The surface this nanobody covers is made mostly of two helices and their neighbouring loops on CopZ, a copper chaperone from Desulfuribacillus. Every structure and outcome here is computed, and none comes from a measurement.

The target sequence: MDTNTIKVEGMSCGHCKMSIESALTSLEGVNSAVVNLSNKTVEITFNKNVVNLDKIKEVVEDQGFDVYL

The starting nanobody: QVQLVESGGGLVQAGGSLRLSCAASGRSISTLNMGWFRQAQGKEREFVATISAKYGRAYYTNSVKGRFTISRDDATNTVYLQMNSLKPEDTAIYYCAAFEVDKDYDTGEPSPSWYWGQGTQVTVSS

The predicted pose of the binder on its target:
């Protein structure tokens, strides 16, 4: 399991947090996703053999947020 | 500038099915992420499902995966939640939601906008 933190702009509310966390944890290979609204970050723990950071970025951007790796 | 109206709630026996509808007006939902949230009595509102505007992907909270299906029909400006294998713990008010992130013209920063329906009651009896 790898853990990475990504910077995400546009997250300003609890509903944004729930949406991102749920979308990411719904992915096969993602163990956990924790949004920090104060830091505008998401900490993701995932199986690098199943999913990669490019896919994680795509899912977050699919929600309408900008991702900076 | 979008109004959302839910329908299709009601009383159903455990193991049964319901289909919720969310009719949108005021603008096309084609550029909006659409979703369903629910709130049981005495609890916080929780995420159930979303379907994205960009890729049309559905995302579900783990407790409803395999049982609930979200869909959108942009031609009729309507979102659906098909709920199968219902359990008493699914009892809640179900809210349709729309969400987008646009840049704030004055600051240039991303700014989320959320739009909510008034909710429809789903009651699952044992």

Residues are numbered sequentially along each chain, with no antibody numbering scheme. Substitutions are always in the binder, and each mutant is built on the running best and compared with it.

Suppose we can only afford mutants that improve binding. Does Asn33→Arg qualify? Prediction: It doesn't; binding falls sharply. Asn33, in CDR1, hydrogen bonds to the backbone of target Gln63. With arginine the model finds no reliable way to dock the binder, perhaps because the longer side chain cannot fit there.

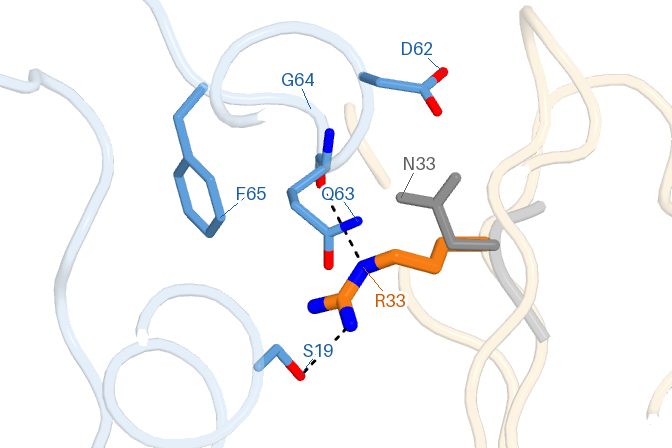
Asn33→Arg near target Asp62, Gln63 and Gly64, with the old side chain gray, the new one orange and target residues blue. These views use one predicted model apiece and draw its polar contacts as dashes; the text follows the consensus of the predictions, so the two can differ.

For binding to CopZ, is Lys54→Arg/Tyr55→Lys an upgrade or a downgrade? Prediction: Neither; a sideways move. In CDR2, position 54 only grazes the target with either residue. Lys55 keeps the tyrosine's packing against target Asp62, and adds a backbone hydrogen bond to it and a salt bridge to target Glu58. The contacts don't explain why nothing is gained.

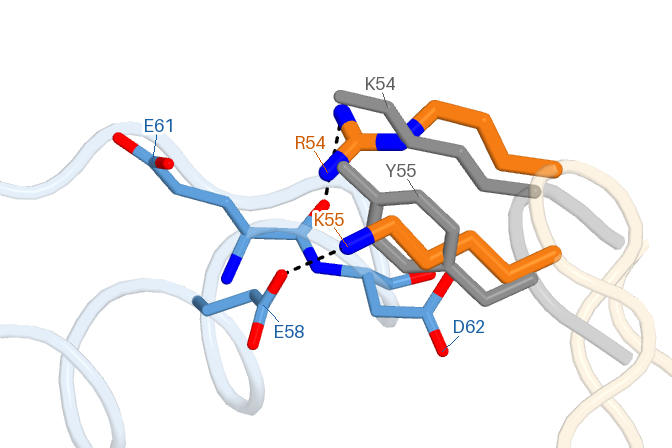
Lys54→Arg/Tyr55→Lys beside target Glu58, Glu61 and Asp62.

Claim: Tyr59→Gln/Pro112→Val binds better than the running best. Agree or disagree? Prediction: Disagree; it binds far worse. Tyr59, in CDR2, lies against target Ala23, Val59 and Gln63 and hydrogen bonds to Asp62, while Pro112, in CDR3, rests on target Ser12 and Cys16. The mutant has no dependable binding geometry, and either substitution could be responsible.

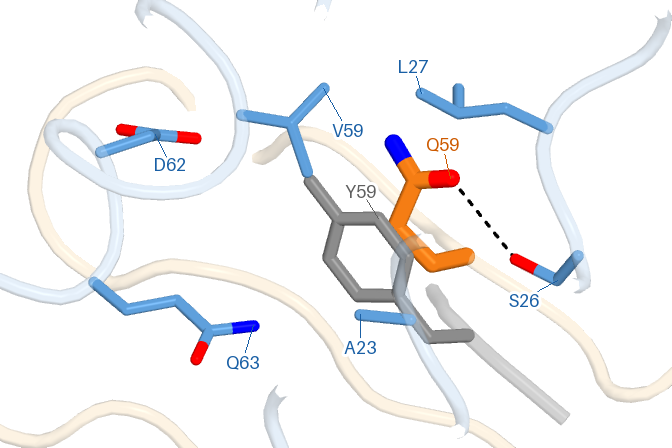
Tyr59→Gln near target Ala23, Val59, Asp62 and Gln63.

Is Tyr55→Leu/Pro110→Lys favourable or unfavourable for binding? Prediction: Favourable. Pro110, in CDR3, simply touches target Gly10, whereas lysine forms a salt bridge with target Asp66 and a hydrogen bond to the Gly64 backbone. Leu55 retains the packing on target Asp62, extends it to Glu58 and adds a backbone hydrogen bond to Asp62. Either may help, and the pair becomes the running best.

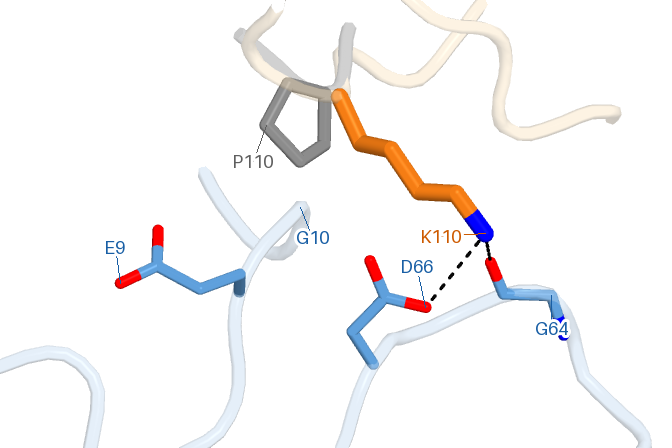
Pro110→Lys near target Gly10, Gly64 and Asp66.

Does Asn33→Asp earn a place in our budget? Prediction: It doesn't; binding drops steeply, and the docking becomes uncertain. Aspartate is about the size of asparagine but cannot donate a hydrogen bond to the backbone of target Gln63. Together with the arginine result, this suggests a need for a small, neutral donor.

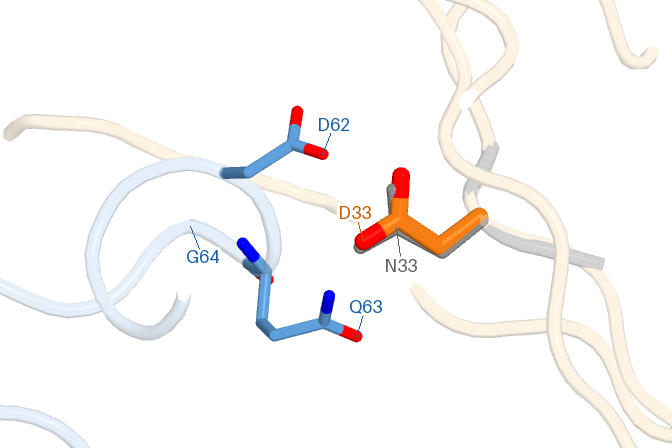
Asn33→Asp near target Asp62, Gln63 and Gly64, with the mutant laid onto the earlier design's pose.

Is Pro112→Asn/Trp114→Leu an upgrade or a downgrade? Prediction: A large downgrade. In CDR3, Trp114 covers target Cys13, His15 and Cys16, but leucine reaches only His15. Asn112 gives up the proline's contact with target Cys16. The binder also shifts, so that its Phe47 leaves target Ser19 and its Lys110 stops packing on target Asp66. Uncovering the cysteines plausibly loosens the whole fit.

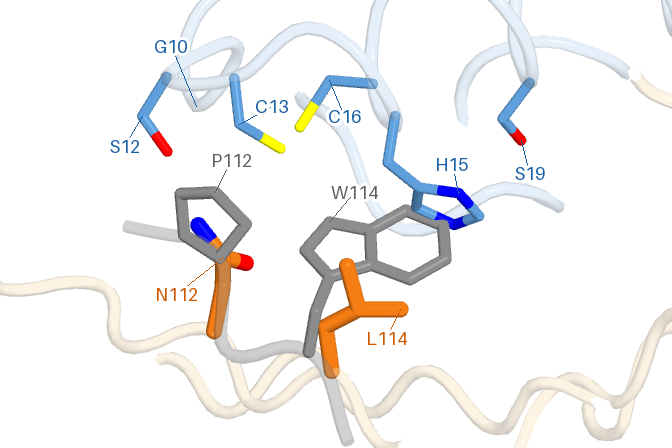
Pro112→Asn/Trp114→Leu near target Ser12, Cys13, His15 and Cys16.

Claim: Phe99→Tyr beats the running best. Agree or disagree? Prediction: Disagree; it's about equal. Either ring at this CDR3 position sits against target Gln63 and Phe65. The new hydroxyl hydrogen bonds to the Gln63 backbone, which may only repay the cost of taking it out of water.

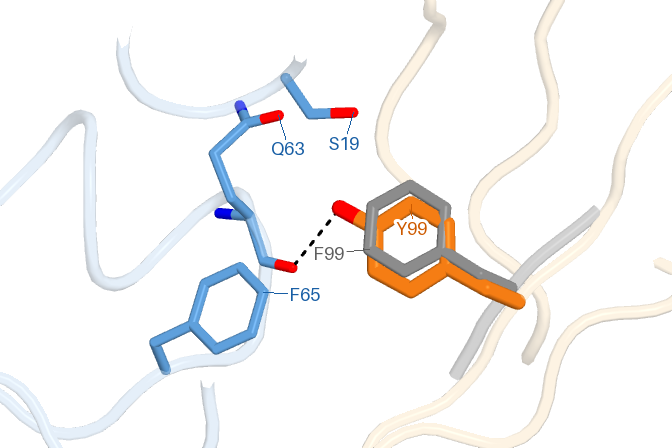
Phe99→Tyr beside target Gln63 and Phe65.

Is Tyr59→Asn/Pro112→Leu favourable or unfavourable? Prediction: Strongly unfavourable. No trustworthy complex emerges. Once again the binder loses both the ring that spans target Ala23, Val59 and Gln63 and the proline on target Cys16. A small amide probably cannot stand in for that ring, but the two substitutions remain entangled.

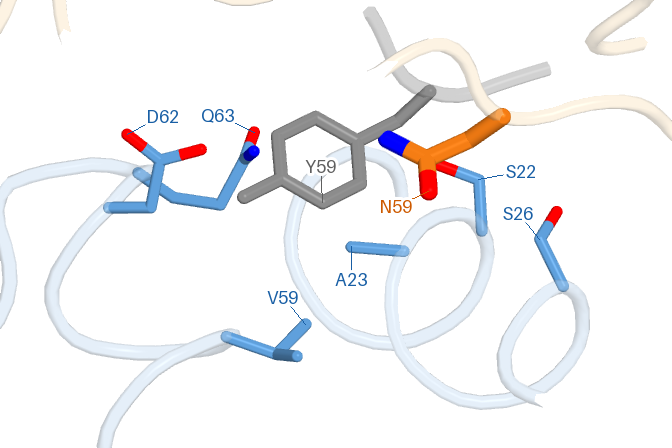
Tyr59→Asn near target Ala23, Val59, Asp62 and Gln63.

With money only for improvements, does Leu55→Arg/Phe99→Leu qualify? Prediction: It doesn't; binding goes down. Arg55 forms salt bridges with target Glu58 and Asp62 but lacks the leucine's backbone hydrogen bond, and Leu99 keeps target Phe65 while losing Gln63. Binder Asn33 gains a hydrogen bond to the target's Asp62 backbone, yet binder Ser52, Val101 and Trp114 lose their respective holds on target Asp62, Phe65 and Cys13. These losses seem to outweigh the new charge pairs.

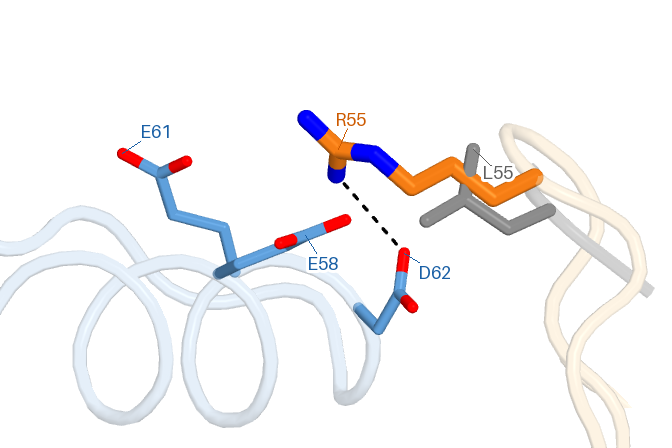
Leu55→Arg beside target Glu58, Glu61 and Asp62.

Is Ser52→Ala an upgrade or a downgrade? Prediction: A downgrade. Alanine still touches target Asp62 from CDR2, but the serine's hydrogen bond to it is gone. Since only a hydroxyl is removed, that bond very likely matters.

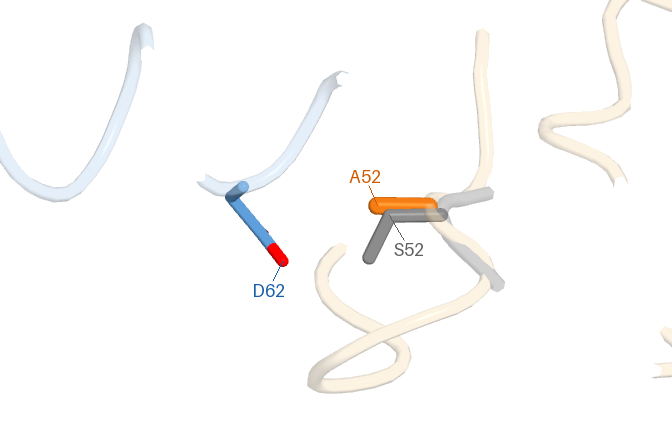
Ser52→Ala beside target Asp62.

Claim: Leu55→Lys/Val101→Trp is the better binder. Agree or disagree? Prediction: Disagree; it is far worse, with no credible docked arrangement. In the running best, Leu55 lies on target Glu58 and Asp62, and Val101, in CDR3, fits against target Gly64 and Phe65. Lysine at 55 was tolerated in an earlier background, so suspicion falls on the bulk of tryptophan, though it is not tested alone.

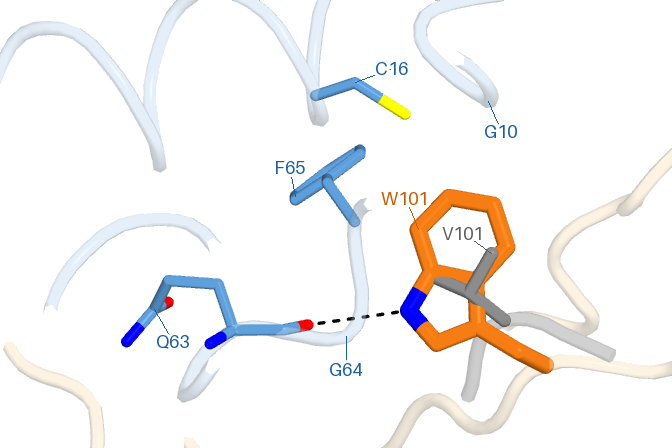
Val101→Trp near target Gly10, Gly64 and Phe65.

Is Thr50→Met/Lys103→Arg favourable or unfavourable? Prediction: Favourable. Thr50, in CDR2, hardly reaches target Gln63; the longer methionine packs against it, and binder Asn33 now does too. Lys103, in CDR3, has no lasting partner, whereas arginine's broad charged group bridges to target Glu9 and Asp66. The credit cannot be divided, and both substitutions enter the running best.

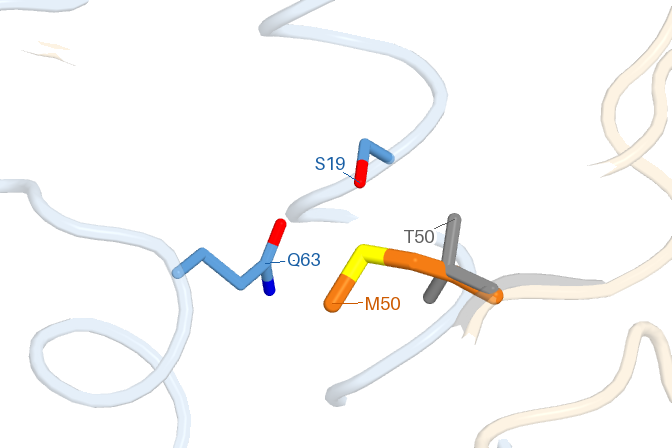
Thr50→Met near target Ser19 and Gln63.

Does Arg57→Ile/Lys110→Ser deserve our money? Prediction: It doesn't; binding weakens. Replacing Arg57 in CDR2 removes a like charge near target Lys55, but also a salt bridge to target Glu58. Ser110 is too short to keep the lysine's bonds to target Asp66 and the Gly64 backbone. Binder Phe37 and Leu55 also slip off target His15 and Glu58, respectively. The lost attractions apparently exceed any repulsion relieved.

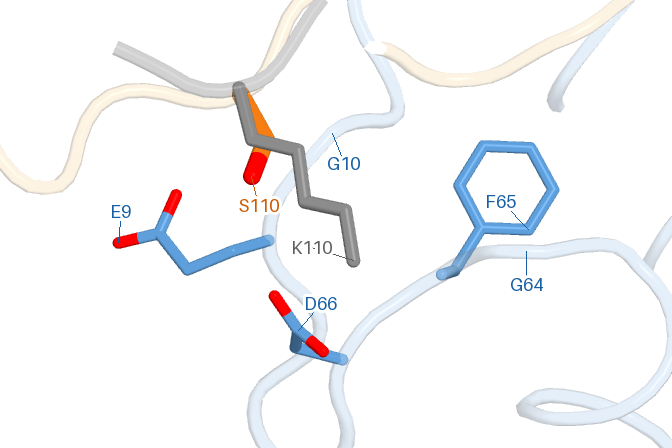
Lys110→Ser near target Glu9, Gly64 and Asp66.

Is Ser52→Arg an upgrade or a downgrade? Prediction: A large downgrade. Arginine replaces the serine's hydrogen bond with a salt bridge to target Asp62 and a bond to its backbone, and binder Arg57 also pairs with Asp62. However, binder Asn33 and Met50 stop packing on target Gln63, and binder Leu55 leaves target Glu58. The charge suits the site, but the size probably pushes the neighbours away.

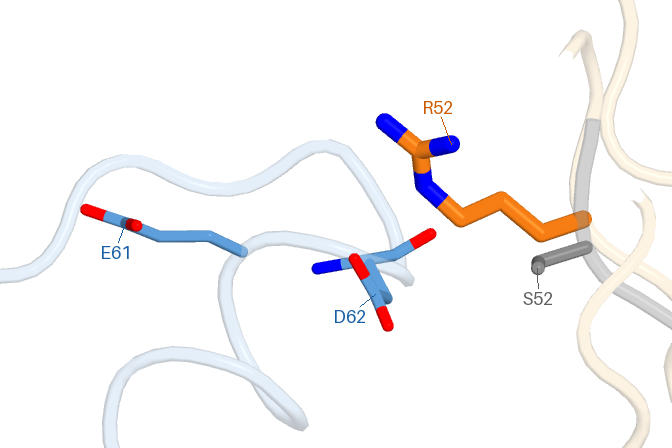
Ser52→Arg beside target Glu61 and Asp62.

Claim: Tyr59→Trp improves on the running best. Agree or disagree? Prediction: Agree, it binds better. Tryptophan gives up the tyrosine's contacts with target Val59 and Asp62, but lies across Ser22, Ala23 and Gln63 and hydrogen bonds to the Ser19 backbone. Binder Arg57 trades its salt bridge with target Glu58 for packing on target Val59, binder Met50 leaves target Gln63, and binder Lys65 loses a hydrogen bond to target Ser26. The larger ring's fit against the helices seems worth these costs, and it is carried forward.

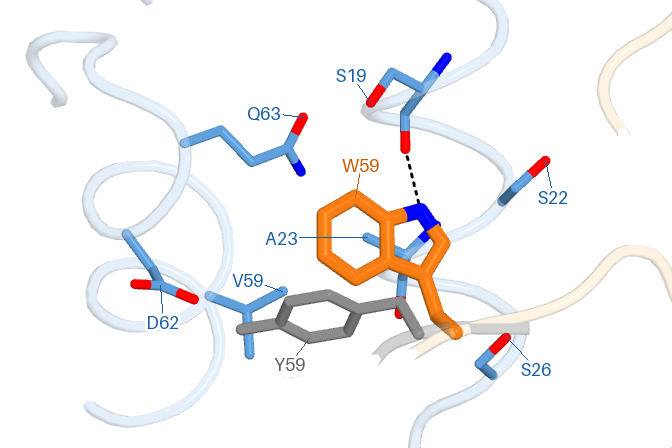
Tyr59→Trp near target Ser19, Ser22, Ala23 and Gln63.

Is Trp114→Phe favourable or unfavourable? Prediction: Unfavourable. Phenylalanine touches the same target residues, Cys13, His15 and Cys16, so the contacts alone don't explain the loss. The smaller ring may cover them less fully.

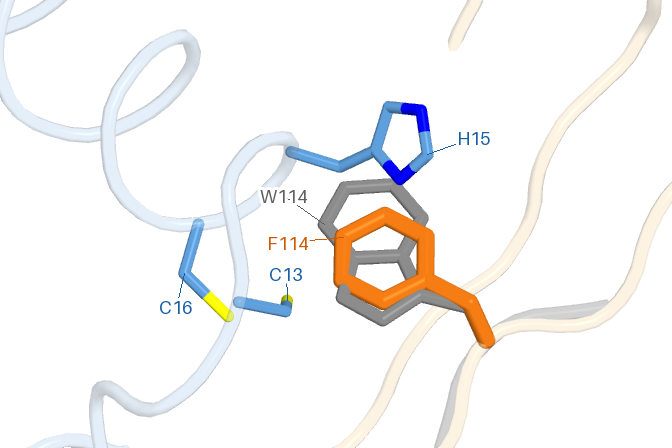
Trp114→Phe beside target Cys13, His15 and Cys16.

The best design overall carries Thr50→Met/Tyr55→Leu/Tyr59→Trp/Lys103→Arg/Pro110→Lys. Its modelled interface is confident, and it is predicted to bind far better than the starting nanobody.

The final sequence: QVQLVESGGGLVQAGGSLRLSCAASGRSISTLNMGWFRQAQGKEREFVAMISAKLGRAWYTNSVKGRFTISRDDATNTVYLQMNSLKPEDTAIYYCAAFEVDRDYDTGEKSPSWYWGQGTQVTVSS

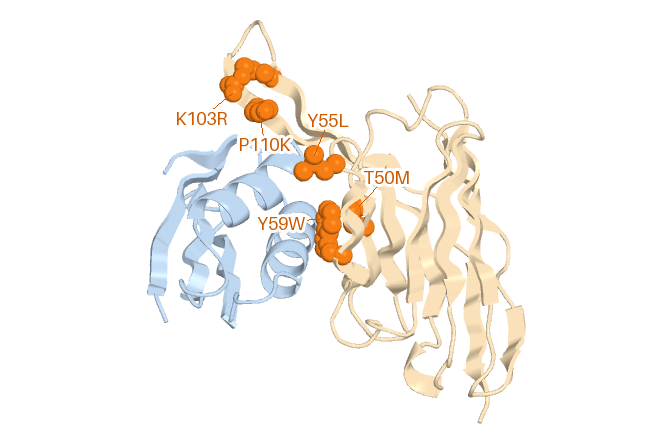
The whole final complex, with the target pale blue, the binder pale orange and the side chains that differ from the start as orange spheres.

So what does this target want from a binder? The predictions favor large aromatic rings at two binder positions: tryptophan at 59, against target Ser19, Ser22, Ala23 and Gln63, and tryptophan at 114, over the target's cysteines and His15. Around target Asp62 and Gln63 they favor small, neutral hydrogen-bond donors, the binder's Asn33 and Ser52.

On the evidence of paired substitutions, they also favor long, positive side chains at binder positions 103 and 110, facing target Glu9 and Asp66, with leucine at 55 and methionine at 50. Binder position 99 accepts phenylalanine or tyrosine against target Phe65. Val101 and Pro112 are best left in place, though neither is tested alone.

The predictions argue against charge at binder position 33, against removing the hydroxyl or adding arginine's bulk at 52, and against shrinking the rings at 59 and 114. An extra salt bridge to target Glu58 or Asp62 brings no expected gain in these mutants, and is best avoided where it disturbs the surrounding fit.